Designing a minibinder against a CULT domain-containing protein

This site on a CULT domain-containing protein from Spirurina poses a problem of mixed chemistry. Tryptophan, tyrosine and valine side chains offer surface to bury, but histidines and an arginine lie close by. A binder has to cover the nonpolar patches while giving partners to the polar groups it shields from water.

Target sequence: MLNDVRSPLAMKYYNMTILGKKRLVQVLENPVPRQFNVITADTADLALVGKPYSAETWFPKHEWTACVCPQCHFHMGWYFQSGNIQSKSTKSFVGLILDYLISADCEFLLPWLIF

Starting binder, 64 residues: SNLTEAEARAERERERDELVAAIRADGKFDPLIQLIEDIEGQLSSHTMIDFLKDVRALFRRLQQ

Folding the sequences together gives this model.
């Protein structure tokens, strides 16, 4: 299930129709620089790798953890969770790299693209 | 310390690069290479070294 979470650091936003549904795509840039076309979802069936980091996060007050496909382990995006431990209503979501979703052979990701 | 700050940073960067090279040479970690490239610059060299060690250990467990 996709839920659009906007980053204030996005270089631009655009809509893309994926399987008959309009999705918000955000262009996010890291310090190298490299740019990613990112869509957000409430949850994803992905494996988390490493630890939560706050460095260079695109979503203020959120830490990121790298996410990979649980079957093939290819990088798929970042899991964002609140870095504020005093927040009882923790909002978390996944930023998915659209180009990798479209080209992936991993069947685990197809339900996310449909829903 | 026998090293300047600049020399210490260069040494950490070499250690990071050597660890990445070791991961590349072991074909079992090929999917990890794209992740390394995608998060490049988001972590300091010290933190990246720790990350790579943790992830390599995890991937070894997954292959058992």
């Amino acid at each position: 299930m996709l839920n659009d979470v906007r980053s204030p650091l996005a270089m631009k936003y655009y809509n893309m129709t994926i399987l008959g549904k309009k999705r918000l795509v955000q262009v996010l840039e890291n310090p190298v620089p490299r740019q990613f076309n990112v869509i957000t979802a409430d949850t994803a069936d992905l494996a988390l790798v490493g630890k939560p980091y706050s460095a260079e996060t695109w979503f203020p007050k959120h830490e990121w953890t790298a996410c990979v496909c649980p079957q093939c382990h290819f990088h798929m995006g970042w899991y964002f969770q609140s870095g504020n431990i005093q927040s009882k209503s923790t909002k978390s979501f996944v930023g998915l790299i659209l180009d990798y979703l479209i080209s992936a052979d991993c069947e685990f990701l197809l339900p996310w693209l449909i829903f | 310390s026998n090293l300047t700050e600049a020399e210490a940073r260069a040494e950490r960067e070499r250690e990071r690069d050597e660890l990445v090279a070791a991961i590349r040479a072991d074909g079992k970690f090929d999917p990890l290479i794209q992740l390394i490239e995608d998060i490049e610059g988001q972590l300091s060299s010290h933190t990246m070294i720790d990350f790579l060690k943790d992830v390599r250990a995890l991937f070894r467990r997954l292959q058992q």

All structures and outcomes here are computed, and none is measured by experiment.

The binder meets the target with its second helix, which includes positions 31 to 42, its third helix, which includes positions 47 to 62, and the loop between them. Every edit is made to the binder, always on the best design so far, which at first is the starting sequence.

1. Leu43→Trp/Leu58→Phe introduces two aromatic rings. Leu43, in the loop, rests against the target's Tyr53 and Trp64, while Leu58, in the third helix, only grazes target Leu48. Judged against the starting design, this variant's predicted hold on the target is far looser. No reliable bound structure emerges. Tryptophan may crowd its aromatic neighbours, but the effects of the two edits cannot be separated, and both are dropped.

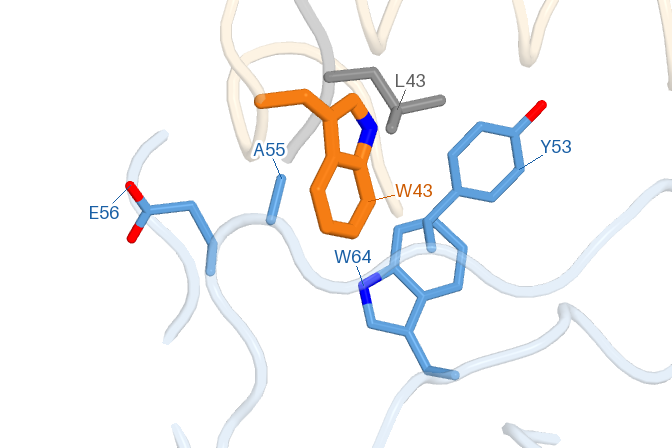
Leu43→Trp near target Tyr53 and Trp64, with the old side chain gray, the new one orange and target residues blue. Throughout, dashed lines are the polar contacts of just the one model drawn; the description keeps to bonds found in a majority of the models.

2. Asp38→Glu lengthens an acid in the second helix. Asp38 forms a salt bridge with target Arg34, hydrogen bonds with His75 and Tyr100, and a backbone hydrogen bond with Asn30; it also lies against Phe36. Carrying glutamate, the binder is severely impaired in predicted binding, and its placement is uncertain. Since the charge is unchanged, the likely trouble is that an extra methylene pushes the carboxylate out of register with its partners.

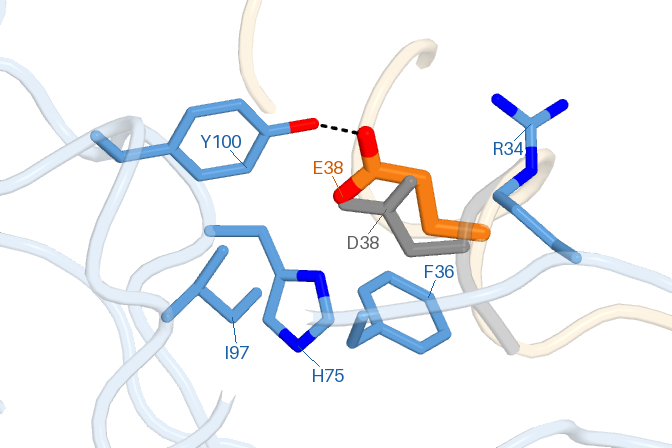
Asp38→Glu among target Arg34, Phe36, His75 and Tyr100.

3. Consider Asp38→Ser, which puts a small hydroxyl where the carboxylate meets target Arg34. Relative to the best design so far, predicted affinity is lowered. Serine keeps the hydrogen bonds with target Asn30, His75 and Tyr100 but loses the salt bridge and the packing against Tyr100, which probably accounts for the decline. The binder's Gln34 also shifts its hydrogen bond from Tyr100 to the backbone of His75.

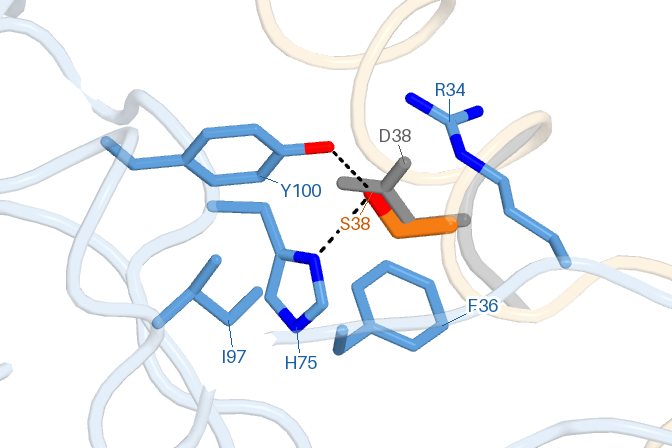
Asp38→Ser beside target Arg34, His75 and Tyr100.

4. Pro31→Asp/Asp38→Gln moves a negative charge along the second helix. The binder's Pro31 touches target His73, and Asp38 pairs with target Arg34. Next to the best design so far, this variant is expected to bind far worse. Its contacts cannot be assigned with confidence. Glutamine is both longer than aspartate and neutral, a plausible liability, though replacing the proline may contribute.

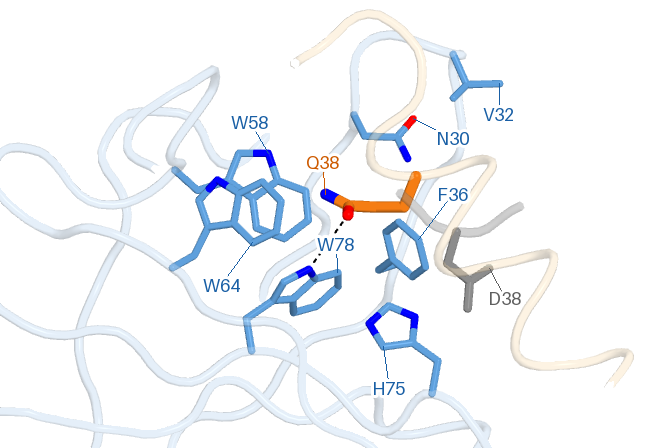
Asp38→Gln with target Asn30, Phe36, Trp64, His75 and Trp78.

5. Pro31→Ala/Asp38→Trp changes the same contacts with target His73 and Arg34, now using a small side chain and a very large one. The modelled hold on the target is much looser than that of the best design so far, with no dependable docking arrangement. An indole seems poorly suited to aspartate's polar niche, although this pair alone cannot establish the cause.

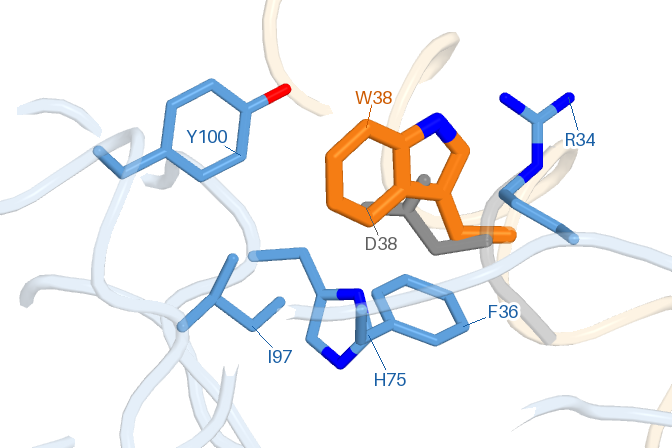
Asp38→Trp near target Arg34, Phe36, His75 and Tyr100.

6. Gly41→Val adds a side chain late in the second helix, where glycine only brushes the target's Pro31, Val32 and Glu56. With valine, the binder is greatly impaired in computed binding and has no well-defined position on the target. Valine branches right beside the backbone, so it may be too wide for this gap, and it is only a modest helix former.

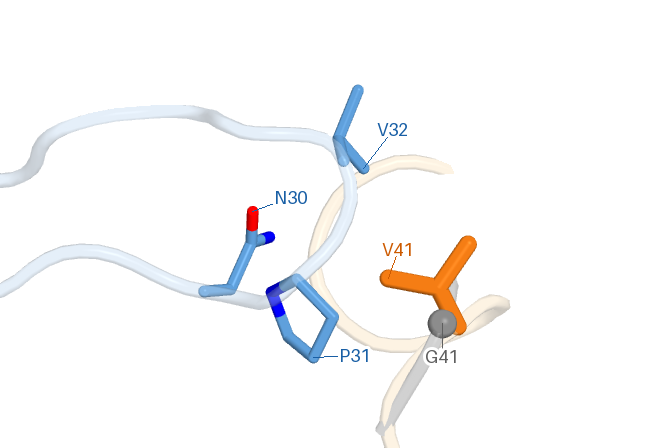
Gly41→Val facing target Asn30, Pro31 and Val32.

7. Take Asp38→Pro, again at the residue that bonds with target Arg34, His75 and Tyr100. Predicted affinity falls far below that of the best design so far, and the complex cannot be modelled reliably. Proline offers none of the side-chain bonds and lacks a backbone amide hydrogen, so it probably disturbs the helix as well.

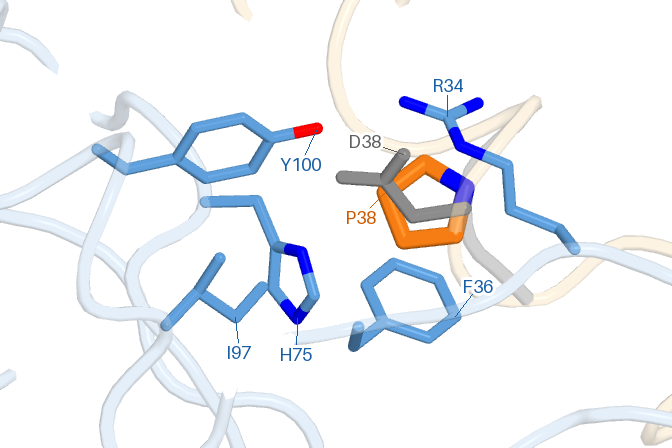
Asp38→Pro beside target Arg34, Phe36, His75 and Tyr100.

8. Phe51→Val shrinks a third-helix residue whose ring lies across the target's Val49, Gly50 and Tyr53. Next to the best design so far, the variant is predicted to bind much worse. There are no trustworthy new contacts to inspect. Valine is still hydrophobic, but presumably it is too short to cover the surface that the ring spans.

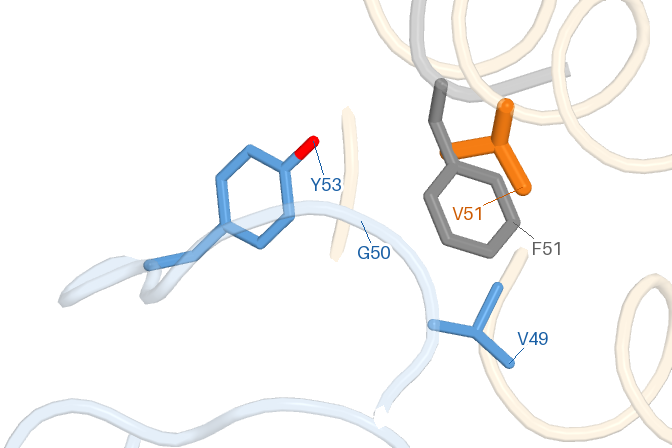
Phe51→Val over target Val49, Gly50 and Tyr53.

9. Leu35→Lys places a charge in the second helix, where leucine nestles against target Ala66 and His75. Judged against the best design so far, the predicted hold is far looser, and the bound geometry is unresolved. A likely reason is the cost of stripping water from an ammonium group in largely nonpolar surroundings.

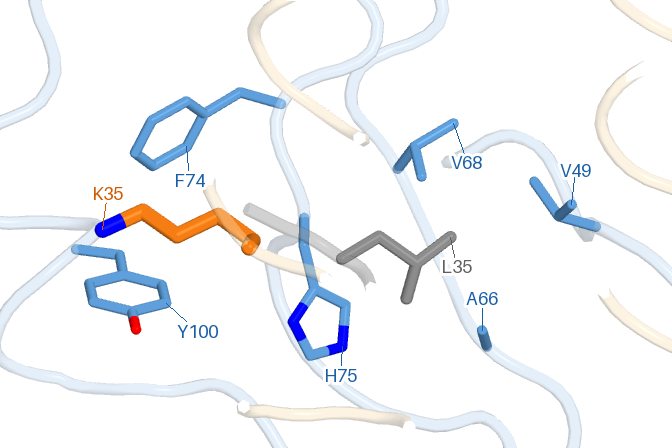
Leu35→Lys among target Val49, Ala66, Val68 and His75.

10. Leu35→Ser/Phe51→Met alters both the leucine on target Ala66 and His75 and the ring on target Val49, Gly50 and Tyr53. Carrying the pair, the binder is heavily impaired in modelled binding and gives no convincing complex. Serine gives up nonpolar bulk, and methionine trades a flat ring for a flexible chain; either could be responsible.

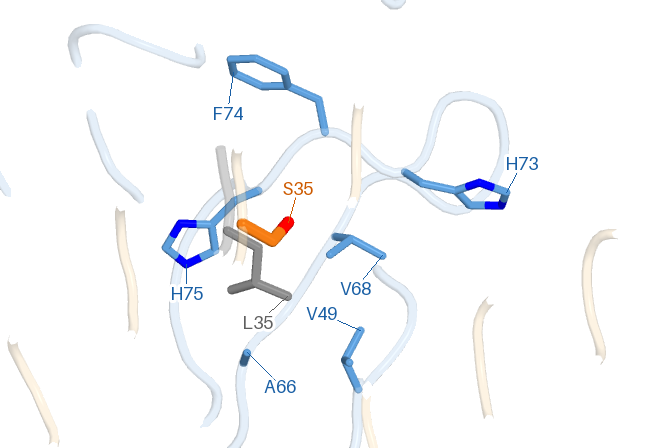
Leu35→Ser near target Val49, Ala66, Val68 and His75.

11. Consider Ile39→Arg/Val55→Met. Ile39, in the second helix, contacts target Trp64, and Val55, in the third, contacts target Val49. Relative to the best design so far, expected affinity is sharply lowered, and the binder cannot be placed with confidence. A buried arginine may be costly, but crowding by the longer methionine is also possible.

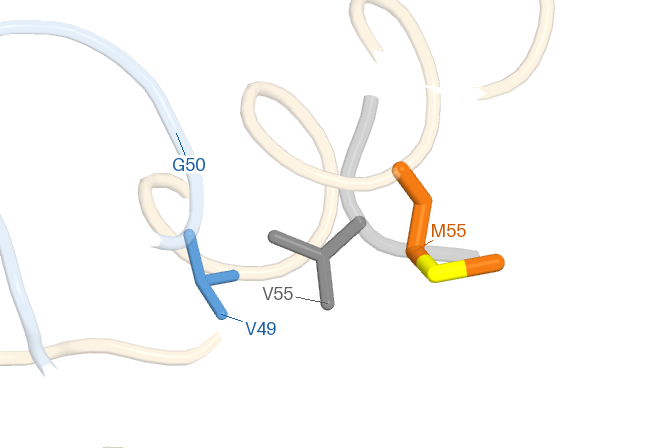
Val55→Met near target Val49 and Gly50, with the variant laid onto the earlier design's pose.

12. Asp38→Trp now appears alone, replacing the partner of target Arg34, His75 and Tyr100 while the binder keeps Pro31. This variant is computed to bind far worse than the best design so far, again without a reliable structure. Tryptophan is therefore enough to cause a large loss without the alanine of design 5, probably through excess bulk and missing charge.

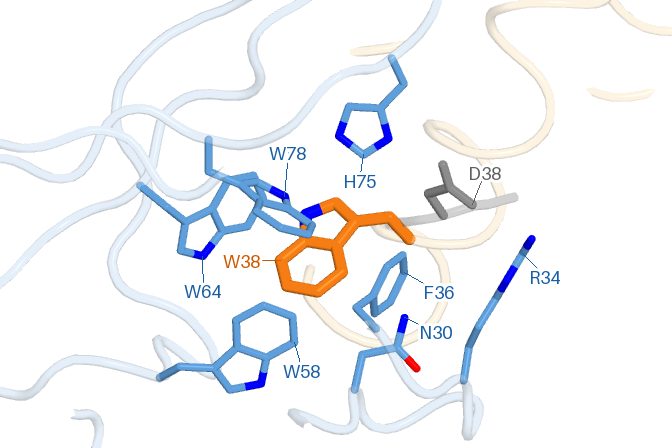
Asp38→Trp with target Arg34, Phe36, Trp58, Trp64, His75 and Trp78.

13. Ile39→His sets a polar ring where isoleucine leans on target Trp64. Against the best design so far, the variant's predicted grip is much looser, and its contacts remain uncertain. Histidine differs in shape and has nitrogens that need partners, so it may fit poorly in a space suited to an aliphatic group.

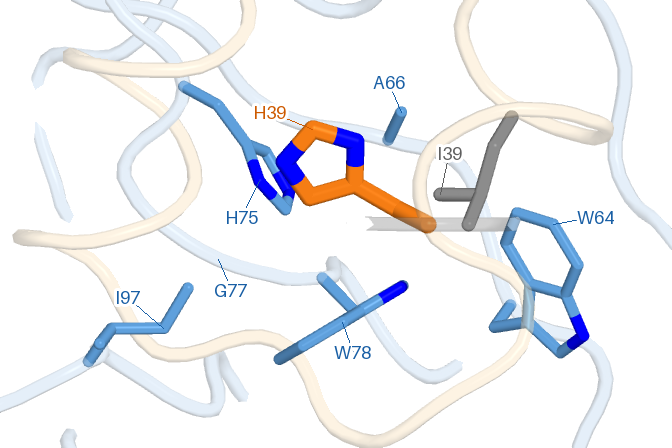
Ile39→His near target Trp64, Ala66 and Trp78, overlaid on the earlier design's pose.

14. Leu43→Lys changes the loop residue that touches target Tyr53 and Trp64. With lysine, the binder is severely impaired in predicted binding and adopts no clear bound orientation. Although a cation can interact favorably with aromatic rings, these two appear to prefer leucine's compact hydrocarbon surface.

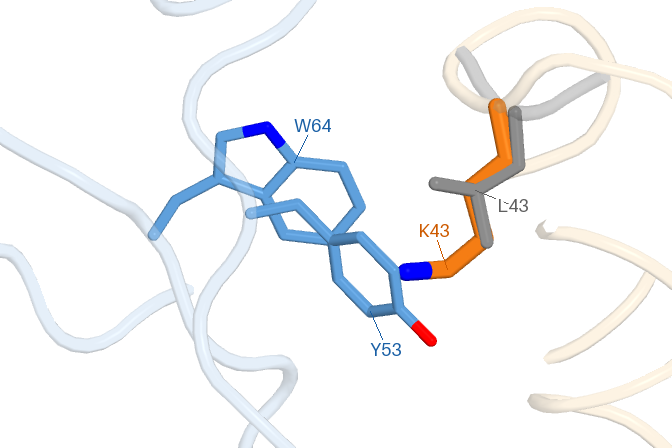
Leu43→Lys beside target Tyr53 and Trp64.

15. Take Ile39→Val/Gln42→Asp, which shortens two second-helix residues. Both touch target Trp64, and Gln42 also reaches target Asn30 and Glu56. Computed affinity is greatly lowered relative to the best design so far, which is still the starting sequence. With no secure model of the complex, the reasons are tentative: valine may leave a gap, and aspartate may repel Glu56.

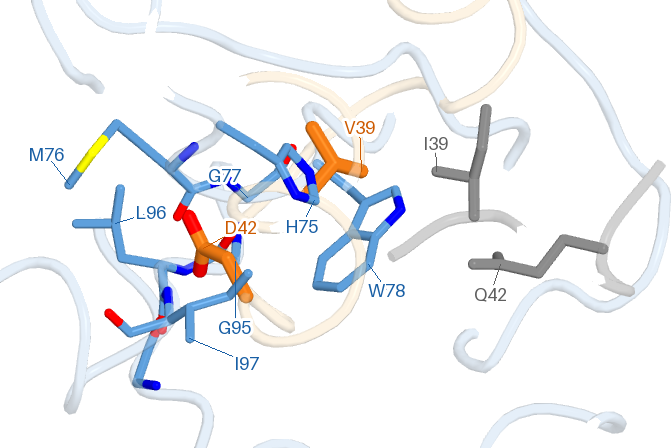
Binder edits Ile39→Val/Gln42→Asp near target His75, Trp78 and Ile97, overlaid on the earlier design's pose.

16. Leu58→Tyr puts a phenol on the third helix, where leucine makes only glancing contact with target Leu48. Next to the best design so far, this variant is predicted to bind better, and the edit is carried forward. Tyr58 lies against target Ala47, Val49, Val68 and His73, and forms a hydrogen bond with His73. The ring probably fills underused space while its hydroxyl finds a partner. Elsewhere, the binder's Phe51 gains contact with target Ala66 and its Asp54 with Gly50, while its Glu40 and Gln42 part from target Val32 and Glu56, respectively.

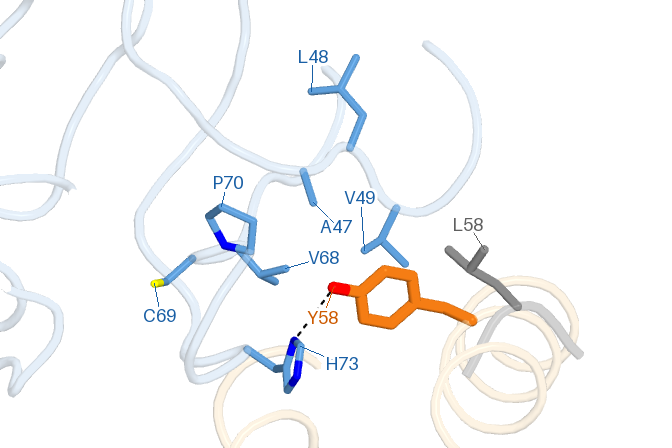
Leu58→Tyr among target Ala47, Val49, Val68 and His73.

17. Ile39→Tyr is made on the Tyr58 design, in which Ile39 touches target Trp64 and Trp78. Judged against that design, the modelled hold is far looser, so isoleucine stays. No credible bound structure results, but the ring is plausibly too large here. Together with the histidine result, this suggests that position 39 favors an aliphatic shape despite its aromatic neighbours.

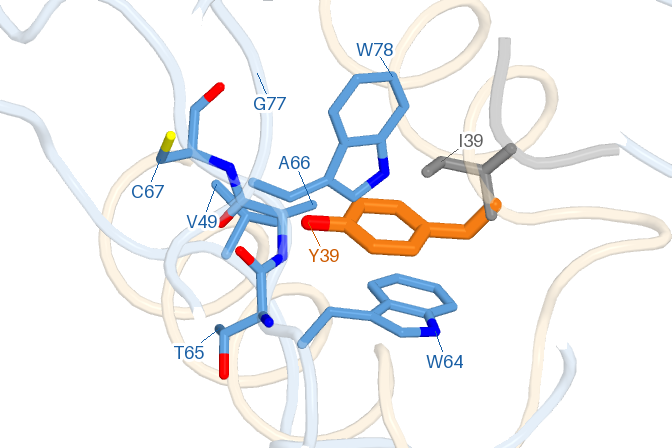
Ile39→Tyr near target Trp64, Ala66 and Trp78, overlaid on the earlier design's pose.

18. Gly41→Ala/Thr47→Leu changes the glycine that skims target Pro31, Val32 and Glu56, and a third-helix threonine that contacts target Tyr53. Carrying both edits, the binder is greatly improved in predicted binding over the Tyr58 design, and both are kept. Ala41 now presses against Val32, and Leu47 maintains the contact with Tyr53. The binder's Phe29, Leu35 and Ile39 gain contacts with target His73, Val68 and Ala66, respectively. Its Asp38 and Gln42 lose their links to target Asn30, and its Asp54 loses a salt bridge with target Lys51. A methyl group may fit where valine seemed too wide, leucine offers more nonpolar surface, and both new residues favor helices. Neither edit can take sole credit.

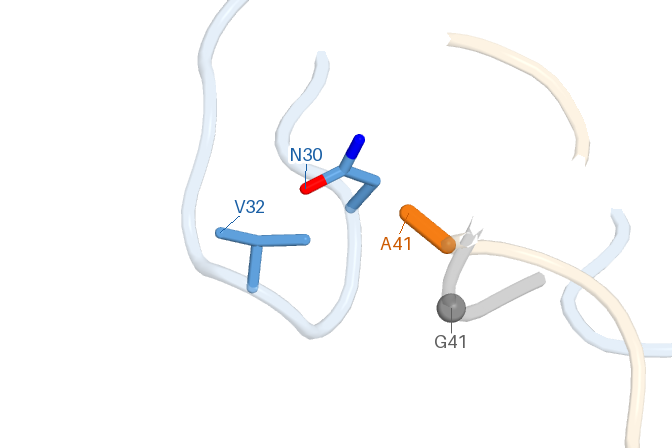
Gly41→Ala facing target Asn30 and Val32.

19. Consider Glu5→Pro/Ala41→Gly. Glu5, in the first helix, has no persistent contact with the target, while Ala41 touches target Val32. Relative to the best design so far, predicted affinity is sharply lowered, and neither edit is kept. Pro5 likewise makes no steady contact, and Gly41 merely brushes target Asn30, Pro31 and Val32. Target His73 gains packing from binder Tyr58 and loses it from binder Leu32. Removing the methyl group may matter, but proline could also disrupt the first helix, so alanine's contribution is not isolated.

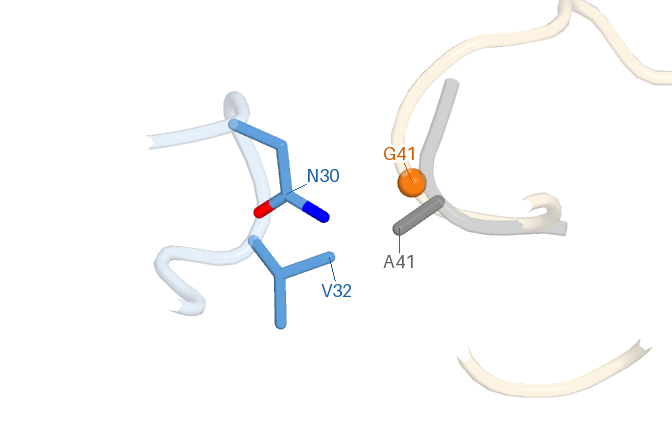
Ala41→Gly beside target Asn30 and Val32.

The best design overall is design 18, which carries Gly41→Ala/Thr47→Leu/Leu58→Tyr. It is predicted to bind far better than the starting binder, and its interface is modelled with confidence.

Final sequence: SNLTEAEARAERERERDELVAAIRADGKFDPLIQLIEDIEAQLSSHLMIDFLKDVRAYFRRLQQ

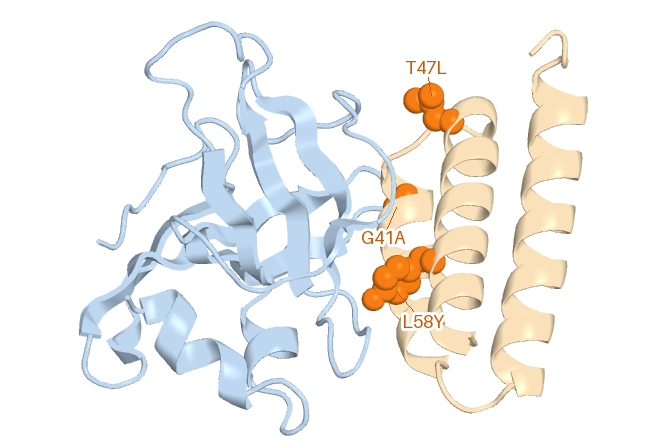
The whole final complex, with the target pale blue, the binder pale orange and side chains that differ from the start as orange spheres.

The predictions favor a binder with a precise polar anchor surrounded by closely fitted nonpolar side chains. The anchor is a short acid, Asp38, which pairs with target Arg34 and hydrogen-bonds to His75 and Tyr100. Binder Gln34 and Gln42 add hydrogen bonds to target Tyr100 and Trp78, though neither is tested alone. Aliphatic residues suit positions 35, 39 and 43: leucine against target Val49, Val68 and His75, isoleucine against Trp64 and Ala66, and leucine against Tyr53 and Trp64.

Rings are favored on the third helix, where Phe51 covers target Val49, Tyr53 and Ala66, and Tyr58 combines nonpolar packing with a hydrogen bond to target His73. Ala41 and Leu47 are favored as a pair, facing target Val32 and Tyr53. The predictions argue against replacing Asp38, even with glutamate, and against lysine at binder positions 35 or 43, histidine or tyrosine at 39, and valine at 41 or 51.